# Fitting an antibody Fv to an ACT domain-containing protein

This site poses a problem of mixed chemistry. On the target, an ACT domain-containing protein from Planctomycetota, strands interleave greasy leucines with charged and polar side chains, beside a proline-rich loop. A binder must cover the nonpolar patches without stranding the polar groups between them.

Target sequence: MDKVGVSFRSTLSAEEVRTQFINPLRAILRTTKAGIYSNHLRQVDPHAEATEHLLVFEVRDFKEGLRLLRTELEKVGLPEGLALHNLNPSQPGY

Starting Fv: VH: EVKLVESGGGLVKPGGSLKLSCAASGFALSKFRMSWVRQTADKRLEWVASINYESVAHYSGSVKGRFTISRDIARNILYLQMSSLRSEDTAMYYCARNRFPPAAFAYWGQGTLVTVSA VL: DVVVTQTPLSLPVSLGDQASISCRSSQSLLSDDGNTYLEWYLQKPGQSPKLLIYKVSNRASGVPDRFSGSGSGTDFTLKISRVEAEDLGVYYCFQNTQWPLTFGGGTKLEIK

In silico complex, binder last:
Amino acid sequence: MDKVGVSFRSTLSAEEVRTQFINPLRAILRTTKAGIYSNHLRQVDPHAEATEHLLVFEVRDFKEGLRLLRTELEKVGLPEGLALHNLNPSQPGY
Amino acid sequence: EVKLVESGGGLVKPGGSLKLSCAASGFALSKFRMSWVRQTADKRLEWVASINYESVAHYSGSVKGRFTISRDIARNILYLQMSSLRSEDTAMYYCARNRFPPAAFAYWGQGTLVTVSA
Amino acid sequence: DVVVTQTPLSLPVSLGDQASISCRSSQSLLSDDGNTYLEWYLQKPGQSPKLLIYKVSNRASGVPDRFSGSGSGTDFTLKISRVEAEDLGVYYCFQNTQWPLTFGGGTKLEIK
């Protein structure tokens, strides 16, 4: 399975991140059998008002996983600073 | 608040070994890709090794097989075990932490000097 | 390996001038996730390197807006709109798209 990251900045609570982003993204992967949600990493930047979030998904196909996640994010609303990441260790940007 | 402090550098003969440490504070080492980057006297920078949050490591070709990057999560310390040292390994060794989310070396230590000389 | 080439090697300027540094890679730095992992660092005398720009054009926290990055594919540029004394030092570009990670050779920004 390949790893895909969804990163964004937000002032939302952990519960709001779960309901607004994690649950819809997890659901689209489950119903299409394309992957699973596996982790939520977060970091408070001392120079910023918002928390950085990184949601980690494991997907069967990298390109399809990216497409499904991006399409669902367009439906639920794009958060500030949204980026999608290849989190496989073969990718140094990770 | 984020702080990286390297130690363990010194003078060593060719063929010798050293173990460098990087004490991290202000963040959990387990969340970030950590790297060693070295700078030679001519000011050139060379990436040496990286270890990600799942302990997967990568090495430059010049050190592969001779150096080992590792970490102690409980003590929040990054290591570089250097073996079979050569004069070309003489450099200032920096510890660096990635941005969150990745990439880029957002934080650097002050460095520790390694001199390999007969 | 991806070779990263900086020009010029030395860039003498007067305070207040615009400065421009070029970085060229032997291969595209576009990743399969759509990001381009091209970075710029400044090392002032006696200091560790400091991140200026990541992903081509994003300024790191605390970096003044007189610094700007641009480019795509294999050709990238760092511009300083009005050079100040605190900007002097050695600038490095760096590719973080492919293993092994590689730095450019550096550009020394100095006063005429």

All structures and binding effects here were computed, not measured at the bench. Numbering runs sequentially along each chain rather than following an antibody scheme. Binder residues carry a VH or VL label, and unlabelled residues are the target's. Each round modified the best design so far, called the reference.

## 1. VH V56S + VH A103P

Versus the reference, VH V56S + VH A103P was predicted to bind worse. VH V56 in CDR-H2 had only grazed P89, and serine made no lasting contact. VH position 103 in CDR-H3 stayed clear of the target either way. The Fv moved, but these contacts did little to explain the loss.

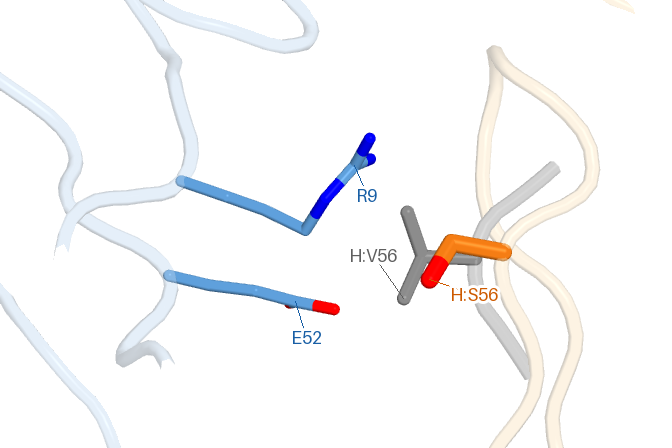
VH V56S near R9 and E52, with the old binder laid onto the new pose; old side chains are gray, new ones orange and target residues blue. Throughout, dashed lines are the polar contacts of just the one model drawn; a bond that most other predictions lack is treated as absent in the text.

## 2. VH P101Q + VL N35P

The VH P101Q + VL N35P variant was expected to bind far more weakly than the reference. VH P101 in CDR-H3 had rested against S7, whereas glutamine only brushed S7, F8 and E52. In CDR-L1, VL N35 had hydrogen-bonded to the L84 backbone, which proline, lacking a donor, could not do. Either loss may have contributed.

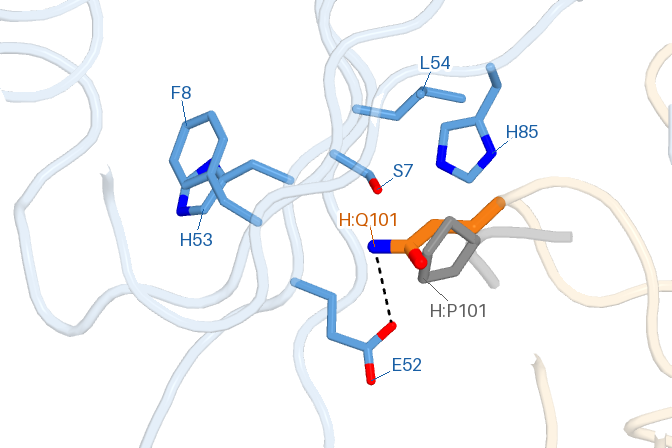
VH P101Q with S7, F8 and E52.

## 3. VH P101L + VL N35V

Variant VH P101L + VL N35V behaved in the model as a compromised binder. Leucine kept the S7 contact and reached L54 and Y94, but valine forfeited the L84 hydrogen bond, and the Fv was displaced. Extra nonpolar contact apparently did not make up for those changes.

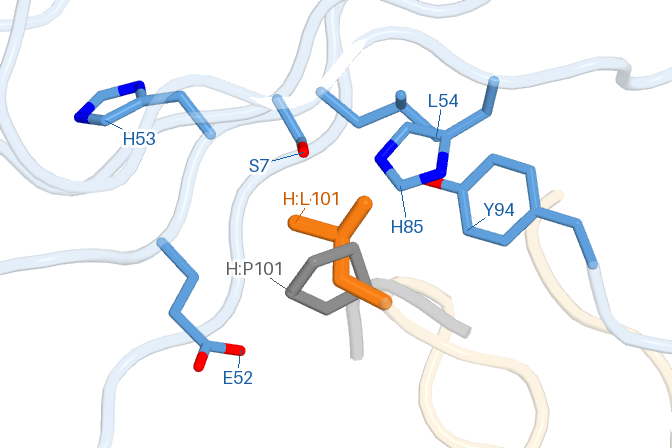
VH P101L with S7, L54 and Y94.

## 4. VH F100R

Upon VH F100R, the complex was predicted to form less readily. This CDR-H3 phenylalanine had covered L41, R42, Q43, E52 and L54. Arginine kept the leucines and hydrogen-bonded to Q43 through its backbone, but lost the remaining packing. A flexible, charged side chain probably suited this partly greasy patch poorly.

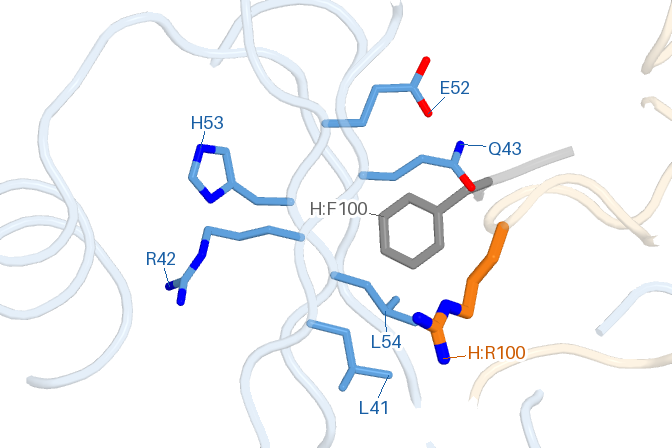
VH F100R with L41, Q43 and L54.

## 5. VL D33M

The modelled interaction between the target and the VL D33M variant suffered greatly. The CDR-L1 aspartate had lain against H85 and N86 and hydrogen-bonded to the N86 backbone. With methionine, the Fv could not be placed reliably, suggesting that this short polar side chain was an anchor.

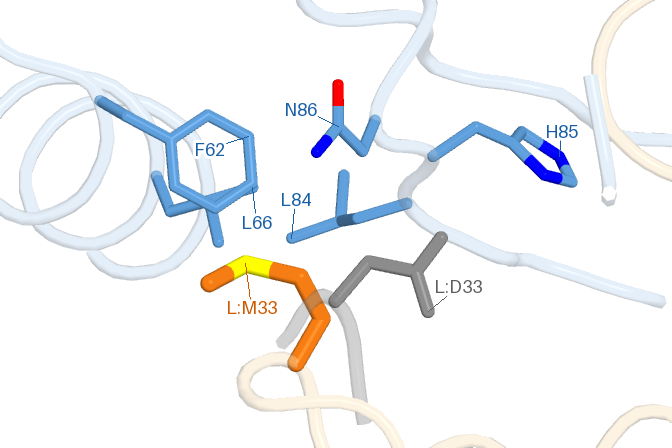
VL D33M near H85 and N86, with the variant laid onto the earlier design's pose.

## 6. VH K31R + VH P102R

With VH K31R + VH P102R, the predicted hold on the target became tighter. VH P102 in CDR-H3 had touched just Y94. Arginine, long and rich in donors, extended to H85 and G93 and hydrogen-bonded to the backbones of N86 and P92. In CDR-H1, VH K31 had skimmed R42, while its replacement found no stable partner. The Fv also resettled, so credit could not be divided. The pair became the reference.

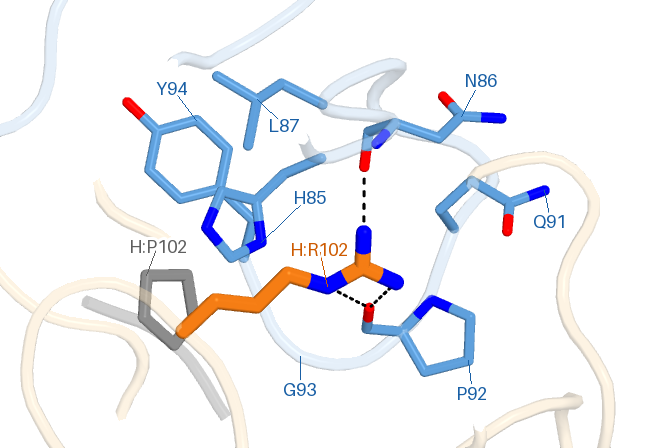
VH P102R with H85, N86, P92, G93 and Y94.

## 7. VH R33Q

Versus the reference, VH R33Q was predicted to bind better. The CDR-H1 arginine had leaned on Y94 and hydrogen-bonded to its backbone; glutamine did both with G93 instead. VH N52 and VH E54 also engaged P89. The shorter, neutral donor perhaps let the target loop nestle closer, and it was carried forward.

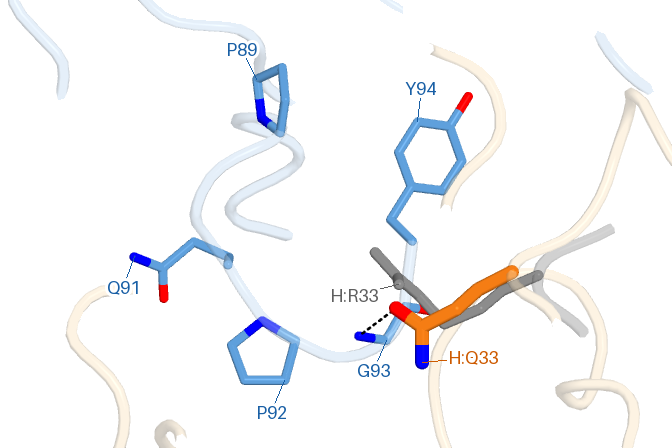
VH R33Q with P89, G93 and Y94.

## 8. VH F100I + VL W99Y

The VH F100I + VL W99Y variant was expected to bind more weakly than the reference. Isoleucine retained most of the phenylalanine's contacts but lost L54. In CDR-L3, tyrosine lay along S90, Q91 and P92, without tryptophan's hydrogen bond to the S90 backbone. The newly gained P89 contacts also disappeared, leaving several possible causes.

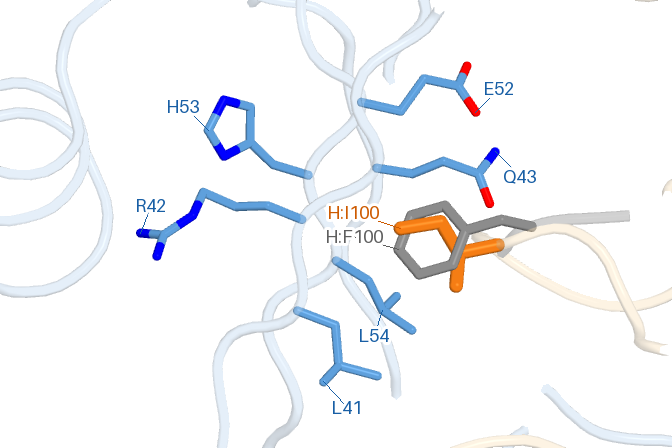
VH F100I with L41, Q43, E52 and L54.

## 9. VH A28T + VL W99Y

Variant VH A28T + VL W99Y behaved in the model as roughly equivalent to the reference, which was retained. VH position 28 in CDR-H1 engaged nothing before or after. Tyrosine again lost the S90 bond but still covered Q91 and P92. An aromatic face seemed sufficient there, pointing to VH F100I as the likelier cost in round 8.

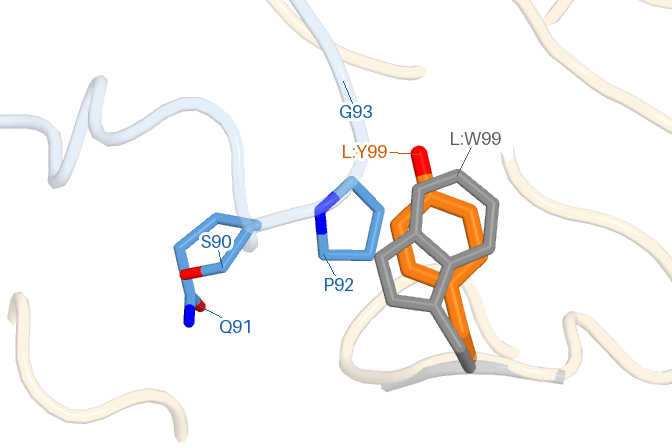
VL W99Y with S90, Q91 and P92.

## 10. VH V56S + VH F100I

Upon VH V56S + VH F100I, the complex was predicted to form less readily. Serine, like valine, hardly reached P89. Isoleucine exchanged R42 for Y94 and bonded to Q43 through its backbone. Elsewhere, VH Y53 lost its hydrogen bond to K3, and VH N52 and VH E54 released P89, so the cost may have lain in the surrounding fit.

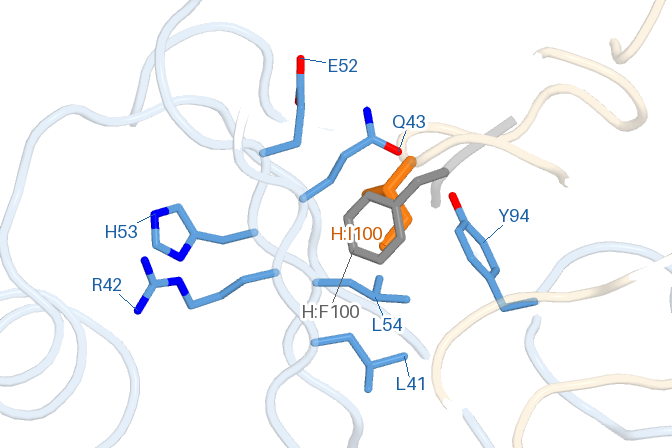
VH F100I with L41, Q43, L54 and Y94.

## 11. VH A28T + VH F100I

The modelled interaction between the target and the VH A28T + VH F100I variant suffered. Threonine remained outside the interface. Isoleucine lost R42 and gained the backbone bond to Q43, while the same P89 contacts lapsed. With VH A28T tolerated in round 9, isoleucine looked unfavorable in this background.

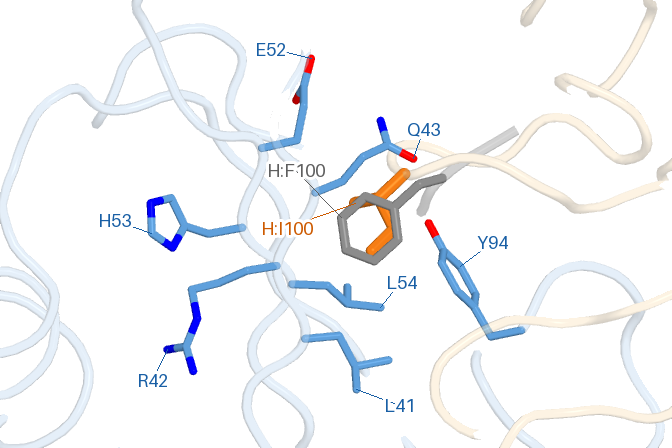
VH F100I with L41, R42, Q43 and L54.

## 12. VH F100W + VL D33E

With VH F100W + VL D33E, the predicted hold on the target became far looser. Tryptophan reached Y94 but left E52. Glutamate preserved the N86 bond and extended to L66 and L84, putting charge near nonpolar groups. Both side chains were larger, and either may have pushed the Fv out of position and cost VH contacts with P89 and G93.

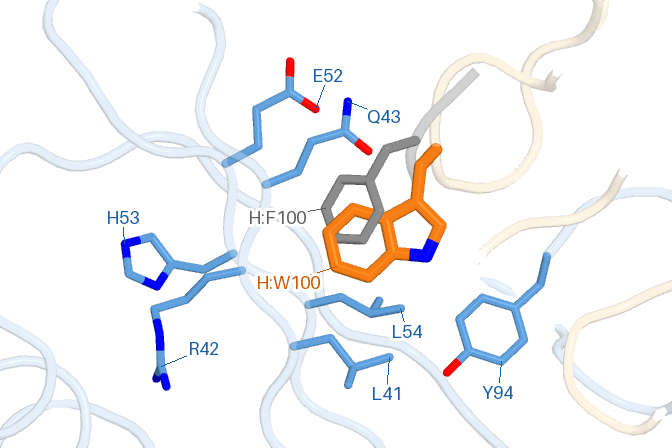
VH F100W with L41, E52, L54 and Y94.

## 13. VH P101R + VL Y37T

Versus the reference, VH P101R + VL Y37T was predicted to bind far worse. VH P101 had sat against L54, and VL Y37 in CDR-L1 had lightly touched H85. No trustworthy arrangement emerged for the variant. Replacing a rigid proline with a charge beside leucine, or removing the aromatic ring, could each have been responsible.

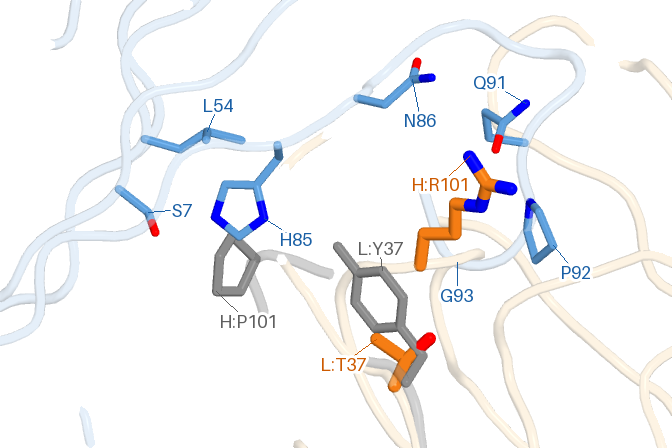
VH P101R + VL Y37T near L54 and H85, with the variant laid onto the earlier design's pose.

## 14. VH N98G + VH F100I

The VH N98G + VH F100I variant was expected to bind more strongly than the reference. VH N98 had hydrogen-bonded to the G93 backbone, whereas glycine merely brushed Q43. Isoleucine traded R42 for Y94 and made its backbone bond to Q43. VH Q33 moved from G93 to Y94, while VH F32 met Q43 and VH Y53 met L41.

Isoleucine's own contacts matched those of round 10, so they could not explain the reversal. Glycine may have given CDR-H3 the freedom to accommodate a branched side chain, although it was never tested alone. Both substitutions entered the reference.

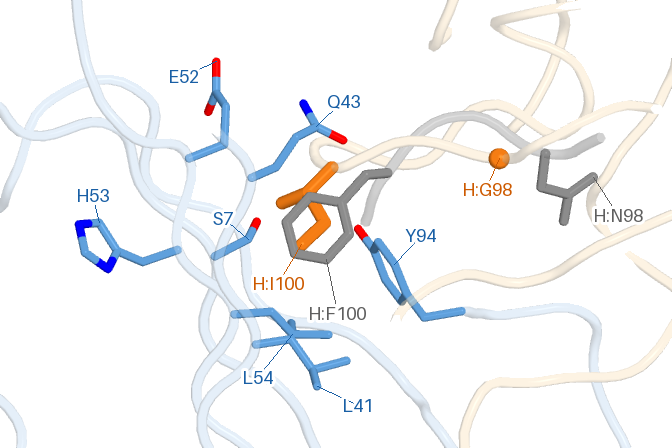
VH N98G + VH F100I with L41, Q43, L54 and Y94.

## 15. VH R97Y + VL N35S

Variant VH R97Y + VL N35S behaved in the model as a severely compromised binder. At the base of CDR-H3, tyrosine kept arginine's hydrogen bond to Q43 but not its salt bridge with D45. Serine, probably too short, missed the L84 backbone. Every VL N35 replacement had now lost that bond and fared worse, though always alongside another substitution.

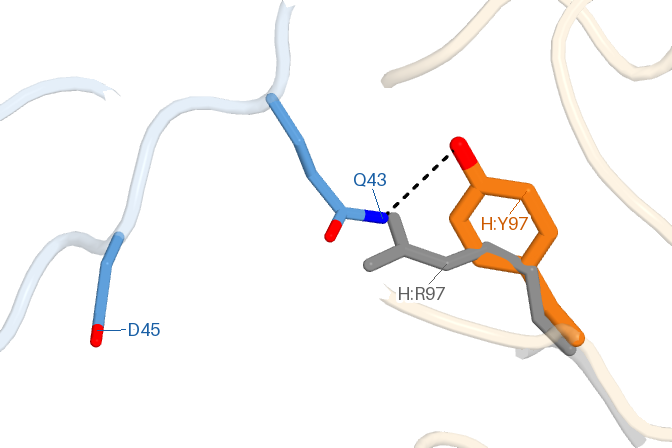
VH R97Y with Q43 and D45.

## 16. VH R102P + VL D32S

Upon VH R102P + VL D32S, the complex was predicted to form more readily. The restored proline rested on H85 and G93, giving up hydrogen bonds to P92 and Y94. In CDR-L1, serine kept aspartate's bond to N86 but left Q91 and F62. Meanwhile, VH R31 engaged L41 and Y94, and VH F32 reached Y94.

A stiffer CDR-H3, or removal of a charge beside F62, may have outweighed the lost bonds. The pair was adopted, showing that the arginine from round 6 was dispensable in this setting.

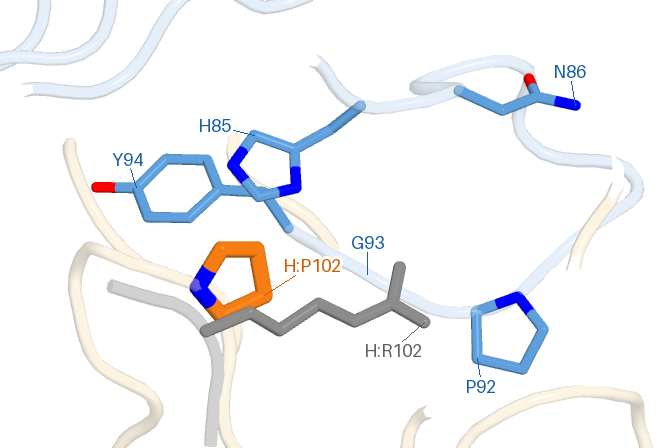
VH R102P with H85, P92, G93 and Y94.

## 17. VH I100A + VL Y37F

The modelled interaction between the target and the VH I100A + VL Y37F variant suffered greatly. Isoleucine had spanned L41, R42, Q43, E52, L54 and Y94, and VL Y37 had by then formed a hydrogen bond to H85. The substitutions removed nonpolar bulk and a hydroxyl, respectively. No dependable complex emerged, and either loss could have mattered.

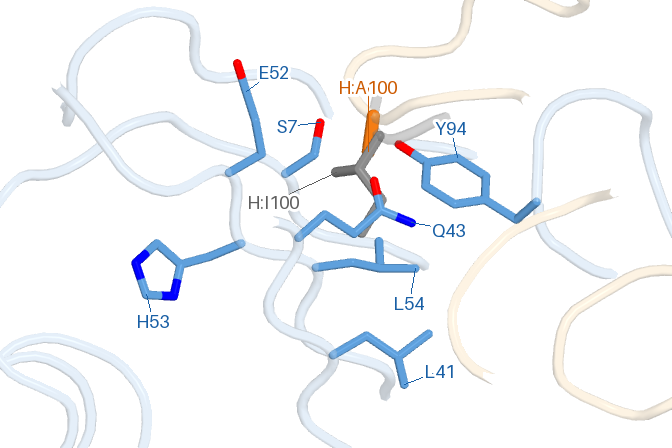
VH I100A with L41, Q43, L54 and Y94.

## The final design

The best design came from round 16 and was predicted to bind far better than the start, with a confidently modelled interface. It carried VH K31R, VH R33Q, VH N98G, VH F100I and VL D32S, with VH position 102 back at proline.

Final Fv: VH: EVKLVESGGGLVKPGGSLKLSCAASGFALSRFQMSWVRQTADKRLEWVASINYESVAHYSGSVKGRFTISRDIARNILYLQMSSLRSEDTAMYYCARGRIPPAAFAYWGQGTLVTVSA VL: DVVVTQTPLSLPVSLGDQASISCRSSQSLLSSDGNTYLEWYLQKPGQSPKLLIYKVSNRASGVPDRFSGSGSGTDFTLKISRVEAEDLGVYYCFQNTQWPLTFGGGTKLEIK

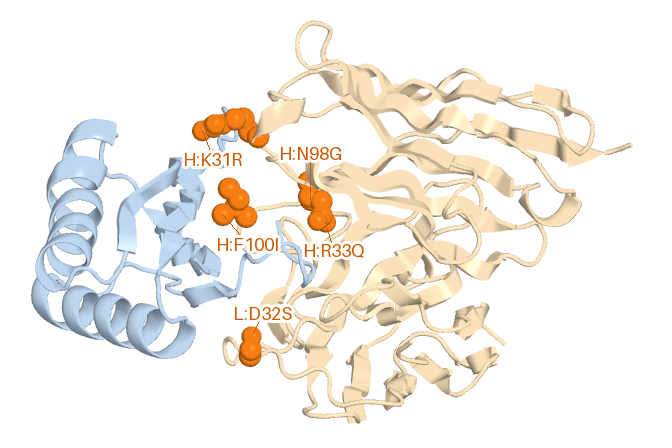
The final complex, with the target pale blue, the binder pale orange and side chains that differ from the start as orange spheres.

## What this target wants

The predictions favored a substantial nonpolar side chain at VH position 100, over L41 and L54: phenylalanine, or isoleucine when paired with VH G98. They also favored a neutral donor at VH position 33 and aromatic cover of the P89–Y94 loop, supplied by VH F32, VH Y53 and VL W99, where tyrosine was also tolerated.

Around this packing, the preferred design kept well-placed polar groups. VL S32 and VL D33 met N86, VL N35 met the L84 backbone, and VL Y37 met H85. VH R97 bonded to Q43, while VH E54 and VH R99 formed salt bridges with K3 and E52.

The predictions most directly disfavored arginine at VH position 100 and methionine at VL position 33. Paired substitutions also argued against tryptophan or alanine at VH position 100, lengthening VL D33, and replacing VH R97, VH P101, VL N35 or VL Y37. Overall, they favored a good fit between neighboring residues over simply adding contacts.